Engineer: The target is a DUF1579 domain-containing protein from the FCB group: MHKHKAGPIFVALVVWLGWSATSAEARERIEFESVHINMVTSFDTLIVGDNADRFIALMRAQGAGRRISGPVEPPYSIEIWGTGDYADGMGEETGYGKFIFEDGSAFFEEWTGTAQNNRAVGTAIYYDGSGRFEGMTGGSNWDCTSMGDRFSCDVEGWIEVP

The starting binder is this nanobody, numbered sequentially rather than by an antibody scheme: QVQLQESGGGLVQAGGSLRLSCAASGNDIFAMLMGWYRQAPGKEREFVAGITKRQDIYADSVKGRFTISRDNAKNTVYLQMNSLKPEDTAVYYCAAQFFWDAKKYWGQGTQVTVSS

A model of the two together, with the target as the first chain:
């Protein structure tokens, strides 16, 4: 990191044009589409109030992702931690995920979405990348359909890696 | 896909008892919020009782008289109805819903008629 102290009192002669060290990161945006297939592995629930028309839920799921467009990836594993608030055929969902790739590189997501019947749509922000994802940012739009204890998601995402 | 089949309805005199059953197929009821609803002629369908792995709850109108229970090995939910009143007359529906999903599945219903 290069710093200039612009003060005639301590740094009378030095003007650095060399801010170059702090700009060593070059970010390339990579766009992709994936399909995720997940299975619920644990859950819990609380019925709210005096009838079962509203409930809140916690769930864990696990699955795999497959890239269908963008840079080639082997299938990757998925872990999901979720919450939901459901009433009247609708739901508000939030949670987290972790993606672990074949080489052990990984990153997390924070997601939020809305459900209507057995379909949920939402967005995610990617964070906490490791391995080849160190320093990455990104996000996605996702669209999932539930079939009992399984759900399939279409994912349209992007990442930027230094 | 979940399929629900109610049974055990019928005609009973006031003060009597009935036990309804809801047999589920296509998925385990353990993973679901199970409930009973009822619809009297000319009225909206109303909640009666619900059960999860942590709690069972009841509409105020049936508390102390009705008991919901489940048998996971038989994949069946029950509604024990005691001290029946004419106002309990309705078609009783079993409902099921996955805990992470907004979709609710319904049975075809079973008639309960309580004579005075």
């Amino acid at each position: 990191m290069h710093k200039h102290k612009a003060g005639p009192i301590f740094v009378a002669l030095v003007v650095w044009l060399g801010w170059s060290a702090t700009s060593a990161e070059a970010r390339e945006r990579i766009e992709f589409e994936s399909v995720h297939i997940n299975m619920v592995t644990s859950f819990d629930t609380l019925i709210v109030g005096d009838n079962a028309d509203r409930f809140i839920a916690l769930m864990r799921a696990q699955g795999a992702g497959r890239r269908i467009s963008g840079p080639v990836e082997p299938p990757y594993s998925i872990e999901i931690w979720g919450t939901g608030d459901y009433a009247d055929g609708m739901g508000e969902e939030t949670g987290y995920g972790k993606f672990i790739f074949e080489d052990g590189s990984a990153f997390f997501e924070e997601w939020t979405g809305t459900a209507q019947n057995n379909r949920a749509v939402g967005t995610a922000i990617y964070y906490d990348g490791s391995g080849r994802f160190e320093g990455m940012t990104g996000g996605s739009n996702w669209d999932c359909t539930s079939m009992g204890d399984r759900f399939s998601c279409d994912v349209e995402g992007w990442i930027e890696v230094p | 896909q979940v399929q629900l089949q109610e049974s055990g309805g019928g005609l009973v005199q006031a003060g009597g008892s009935l036990r309804l059953s809801c047999a589920a197929s296509g998925n385990d009821i353990f993973a679901m919020l199970m409930g009973w609803y009822r619809q009297a002629p000319g009225k909206e369908r109303e909640f009666v009782a619900g059960i999860t792995k942590r709690q069972d709850i009841y509409a105020d109108s049936v508390k102390g008289r009705f008991t919901i229970s489940r048998d996971n090995a038989k994949n069946t939910v029950y509604l024990q109805m005691n001290s029946l009143k004419p106002e309990d007359t309705a078609v009783y529906y079993c409902a099921a819903q996955f805990f992470w999903d907004a979709k609710k599945y319904w049975g075809q219903g079973t008639q309960v008629t309580v004579s005075s």

How does it sit?

Analyst: The structures and outcomes here are all computed, not measured, so real binding may differ. CDR2 lies along the target strand from F43 to I47, while CDR1 touches target F43, I47, A52 and F55. CDR3 reaches the target loops around N117 and G148. Framework F47 rests on target D50 to A52, and binder Y37 and K104 both engage target D53.

Engineer: What does Q55N do?

Analyst: It is expected to hurt. In CDR2, Q55 packs against target I47 and hydrogen-bonds to its backbone. The shorter asparagine keeps the bond but loses the packing, which may outweigh the contacts gained nearby.

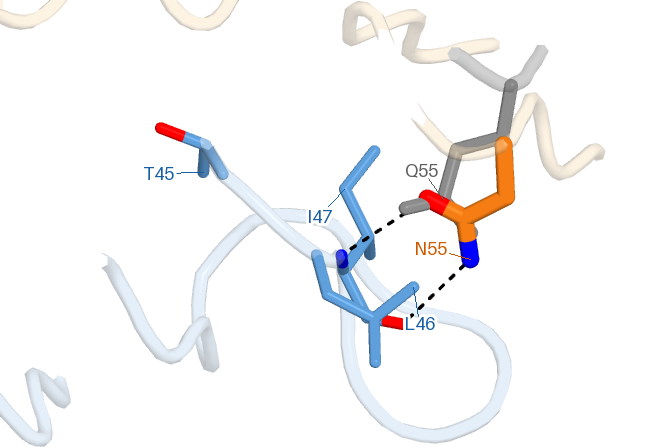
Q55N beside target T45, L46 and I47, with the old side chain gray, the new one orange and target residues blue. Only one of the repeated predictions is pictured each time, with dashes for its possible hydrogen bonds; the text goes by what most predictions agree on, which may be fewer bonds.

Engineer: And I57D, in the same loop?

Analyst: That is a predicted loss. Binder I57 lies against target I47 and N51, whereas the mutant cannot be placed reliably. A carboxylate probably suits neither the hydrophobic target I47 nor the acidic target D50 nearby.

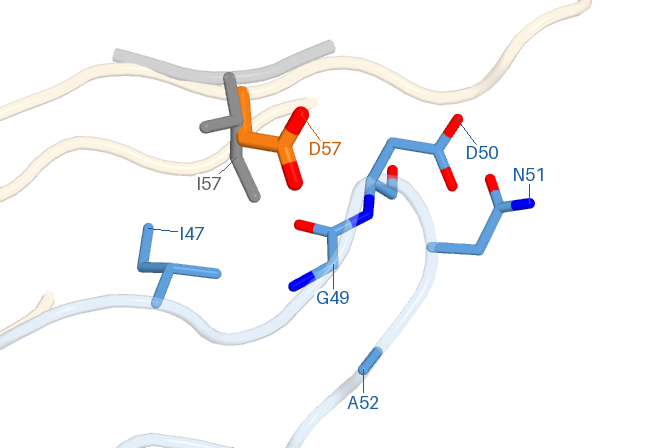
I57D with target I47 and the loop from G49 to A52.

Engineer: How does K53S/Q55N/F98G fare?

Analyst: It is predicted to diminish binding. Binder S53 trades lysine's contacts with target F43 for hydrogen bonds to target D44 and T45. Binder N55 packs against target L46 instead of I47, and G98 in CDR3 only grazes target F43 and G148. CDR1 gains bonds to target D149 and R150, but binder Y37 releases target D53. Q55N hurts alone, so it may contribute here.

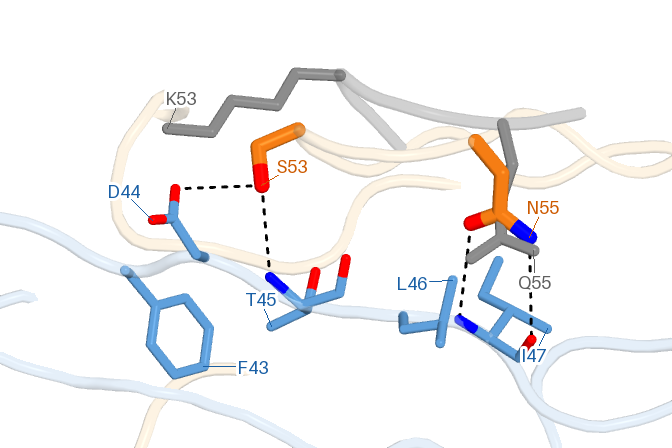
Q55N and K53S along target F43 to I47.

Engineer: What about A31G/M32S/R54L?

Analyst: Predicted binding is about unchanged. Binder G31 and S32 only brush target F43, and L54 gives up arginine's salt bridge to target D44. Binder K53 takes over that pairing, which may compensate. The starting design remains the current lead.

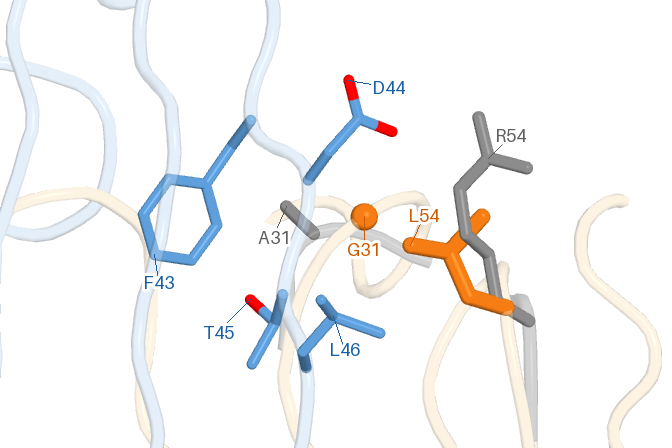
R54L and A31G near target F43, D44, T45 and L46.

Engineer: And N27P/F30M/R54V/I57T?

Analyst: This mutant is expected to hurt. Neither P27 nor M30 in CDR1 holds a lasting contact, so the aromatic packing of binder F30 against target F43 disappears. Binder V54 cannot form the salt bridge to target D44, though T57 stays on target I47 and bonds to the backbone of target G49. No one substitution can be blamed.

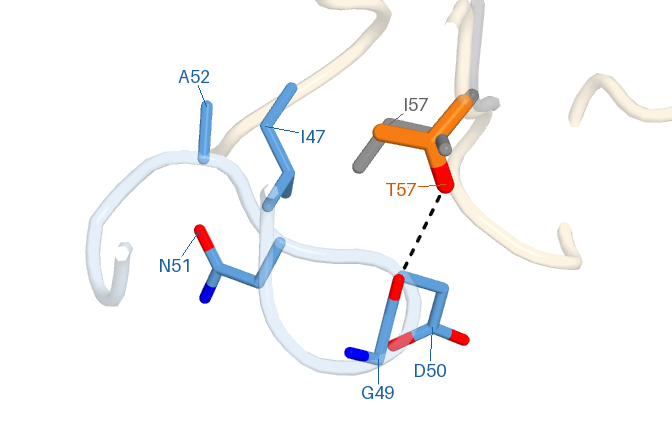
I57T beside target I47 and G49 to A52.

Engineer: What does K53S do alone?

Analyst: It is expected to make little difference. Lysine's contacts with target F43 and D44 vanish and serine finds no stable partner, while binder D101 gains a hydrogen bond to target S146. The lysine seems dispensable here, but the substitution is not kept.

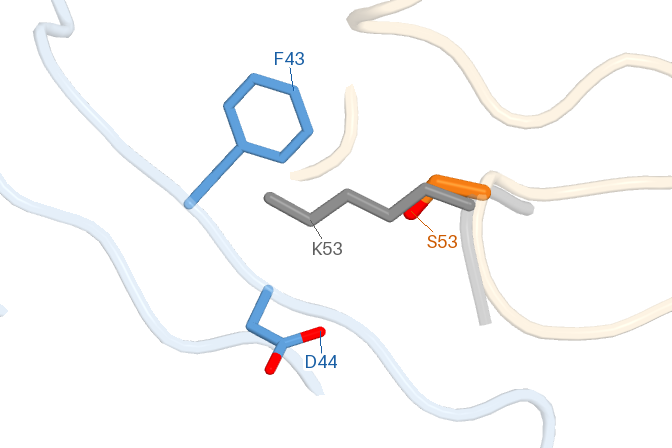
K53S with target F43 and D44.

Engineer: What happens with K104S in CDR3?

Analyst: It gives a large predicted loss. Serine cannot replace lysine's salt bridge to target D53, and the mutant has no dependable placement. A long, positive side chain plausibly suits this acidic loop, although the bridge itself may not be the whole reason.

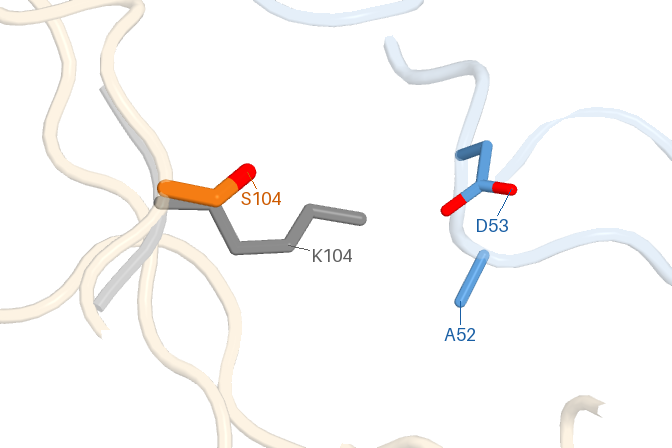
K104S with target A52 and D53.

Engineer: How about A31L/L33V/A59G/F99W?

Analyst: The combination is predicted to diminish binding. In CDR3, the larger W99 reaches target M59, G82, T83 and Y86. Binder L31 adds target D149, V33 exchanges target A52 for T45, and G59 loses a faint touch on target D50. Contacts broaden overall, so they do not explain the result.

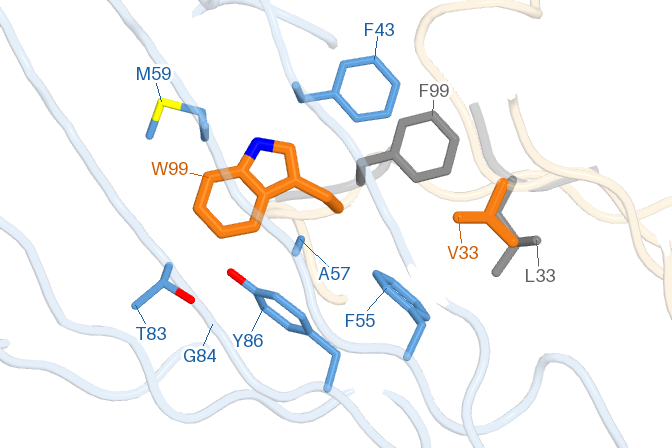
F99W and L33V among target F43, F55, M59, T83 and Y86.

Engineer: And T52G/F98G/K103L?

Analyst: That is predicted to boost binding, and it becomes the current lead. The glycines shed the packing of binder T52 against target T45 and I47, and of binder F98 against target G148. Binder L103 keeps the backbone pairing with target N117, and its backbone now bonds to target N118. The nanobody shifts, with CDR1 gaining hydrogen bonds to target M147 and D149 while binder A31 leaves target F43. Removing bulk may allow this reseating, but the credit belongs to the set.

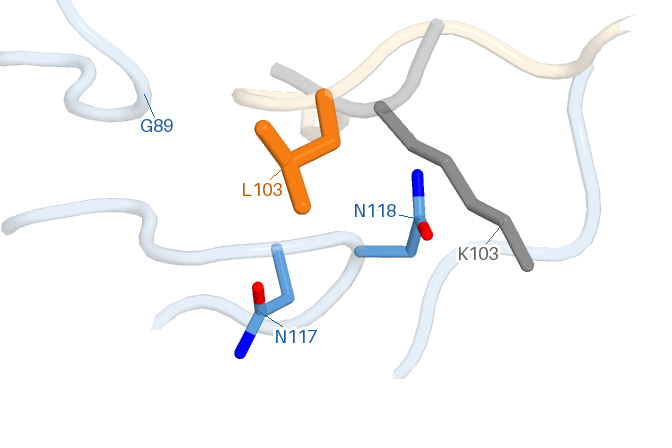
K103L beside target G89, N117 and N118.

Engineer: What does K53S do on this background?

Analyst: Here it is expected to help, and it is carried forward. Lysine now merely rests against target D44. Serine keeps that contact and hydrogen-bonds to target D44 and T45, including the T45 backbone. A small hydroxyl seems to suit a close approach to this strand. Since the same substitution is neutral in the starting design, its value evidently depends on its surroundings.

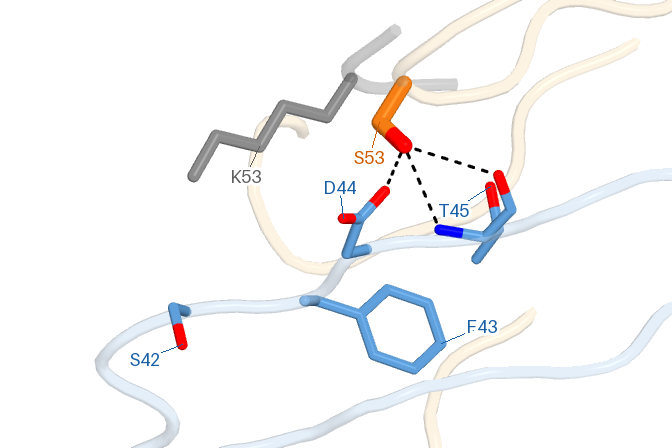
K53S along target S42, F43, D44 and T45.

Engineer: What about A31G in CDR1?

Analyst: It is expected to hurt badly. Alanine's methyl group now sits against target V40 and D149, whereas glycine only skims target F43. CDR3 also loses hydrogen bonds to target N118. The methyl may brace the shifted arrangement, which would fit glycine being tolerated in the earlier combination, before the shift.

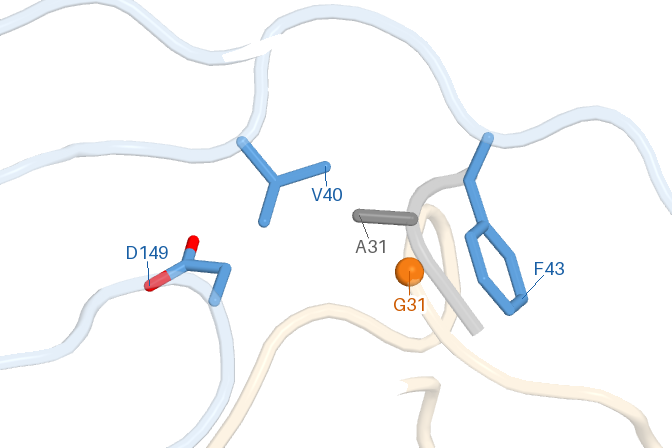
A31G with target V40, F43 and D149.

Engineer: How does N27A/I51M/A102G/Y105N come out?

Analyst: It is a predicted gain and becomes the current lead. Binder A27 gives up hydrogen bonds to target M147 and D149 and lies against target G148 and D149. Binder G102 loses alanine's packing but pairs its backbone with target M90 as well as N117, perhaps because glycine can approach more closely. Binder M51, like isoleucine, hardly reaches target I47. Binder N105 drops tyrosine's contacts with target N118, S146 and G148, and binder K104 loses its salt bridge, so those interactions appear dispensable in this setting.

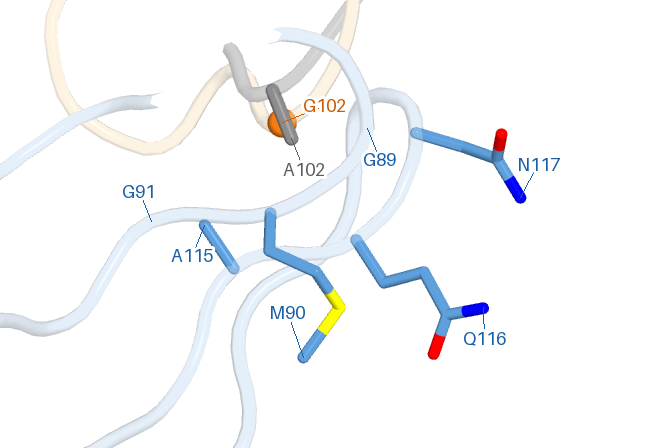
A102G with target G89 to G91 and A115 to N117.

Engineer: And L33N/R54F/I57V/D101G?

Analyst: That is a predicted loss. In CDR1, N33 keeps target F55 and bonds to the backbone of target A52, but loses leucine's packing against target T45 and I47. Binder F54 spreads over target D44 to L46, V57 adds target N51, and G101 swaps a bond to target S146 for backbone pairing with target G89 and M90. Putting a polar amide on a largely hydrophobic patch may be the cost, though it is not isolated.

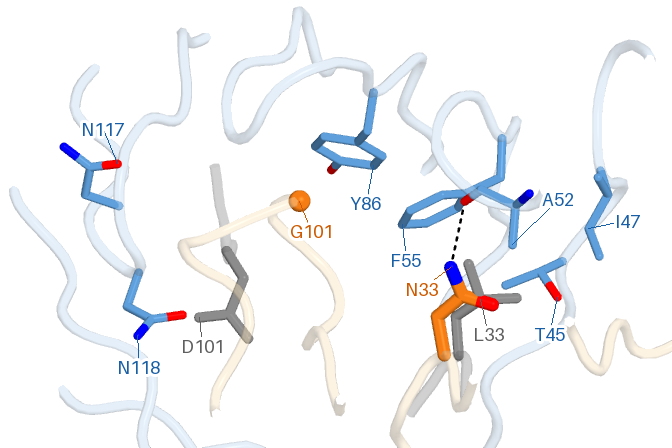
L33N and D101G with target T45, I47, A52, F55, Y86, N117 and N118.

Engineer: What does the reversion A27N do?

Analyst: It is predicted to diminish binding sharply. Asparagine recovers its hydrogen bonds to target M147 and D149, and binder K104 regains its salt bridge. However, binder Q1, D28 and M32 lose their packing against target N118, D149 and G148, respectively. Alanine probably lets CDR1 settle snugly on this loop, a fit worth more than the restored bonds.

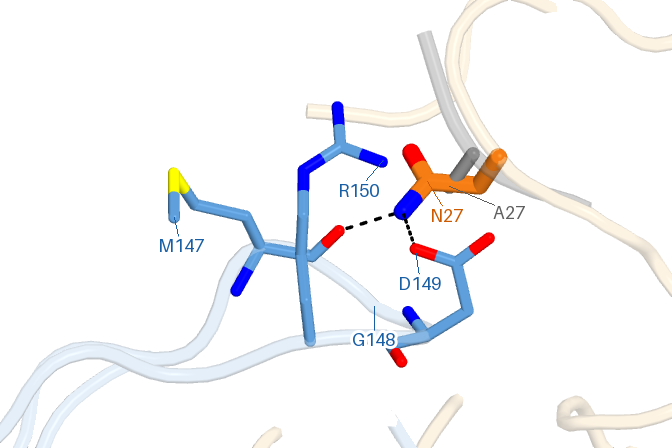
A27N beside target M147, G148, D149 and R150.

Engineer: And A31G on the current lead?

Analyst: Again the predicted loss is large. Firm packing against target V40 and D149 fades to glancing contact, and binder A27 comes off target G148. Binder K104 returns to target D53 but loses its bond to the backbone of target A52. Both the missing methyl and glycine's flexibility could unsettle CDR1.

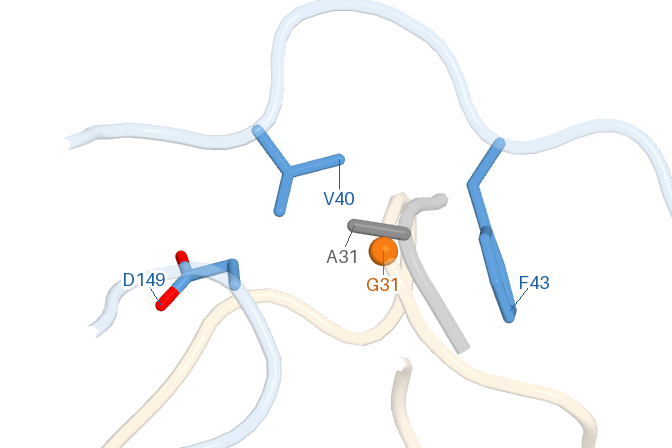
A31G near target V40, F43 and D149.

Engineer: What about I29P?

Analyst: It is expected to hurt. Neither residue makes a sustained target contact, yet binder G26 loses its backbone bond to target R150 and binder Q1 leaves target N118. Binder D28 moves away from the like-charged target D149, apparently without making up for that. Proline's rigid ring may distort CDR1.

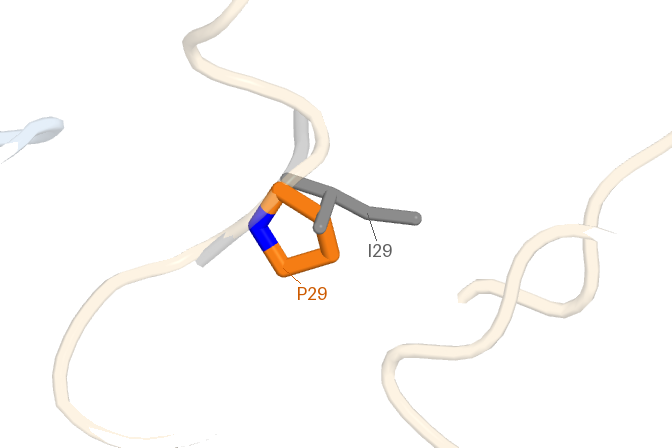
I29P, with no target residue near enough to be drawn.

Engineer: Which design is best overall?

Analyst: The one carrying N27A/I51M/T52G/K53S/F98G/A102G/K103L/Y105N. It shows a large predicted gain over the start, and its interface is modelled with confidence.

Its sequence is: QVQLQESGGGLVQAGGSLRLSCAASGADIFAMLMGWYRQAPGKEREFVAGMGSRQDIYADSVKGRFTISRDNAKNTVYLQMNSLKPEDTAVYYCAAQGFWDGLKNWGQGTQVTVSS

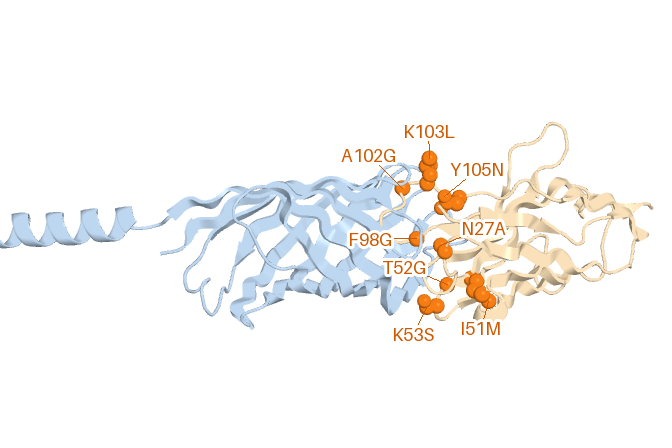
The whole final complex, with the target pale blue, the binder pale orange and side chains that differ from the start as orange spheres.

Engineer: So what does this target want from a binder?

Analyst: The predictions favor hydrophobic anchors with small residues around them. In CDR3, aromatic F99 sits among target F43, M59 and W111, and W100 among target W111, W142 and F151. Binder L33 and I57 cover target I47, with L33 also on target F55, while binder Q55 has the length both to pack against target I47 and to bond to its backbone.

They favor alanine at binder positions 27 and 31, against target G148, D149 and V40, and serine at binder 53 for target D44 and T45 once the nanobody has shifted. Glycines at binder 52, 98 and 102 and leucine at 103 are supported only within combinations. Lysine at binder 104 is worth keeping near target A52 and D53, even without its salt bridge.

In the shifted arrangement, the predictions disfavor glycine at binder 31, asparagine at 27 and proline at 29. In the starting one, they disfavor aspartate at binder 57, asparagine at 55 and serine at 104. Extra hydrogen bonds or broader contact do not by themselves improve predicted binding, and a close fit of the loops appears to matter more.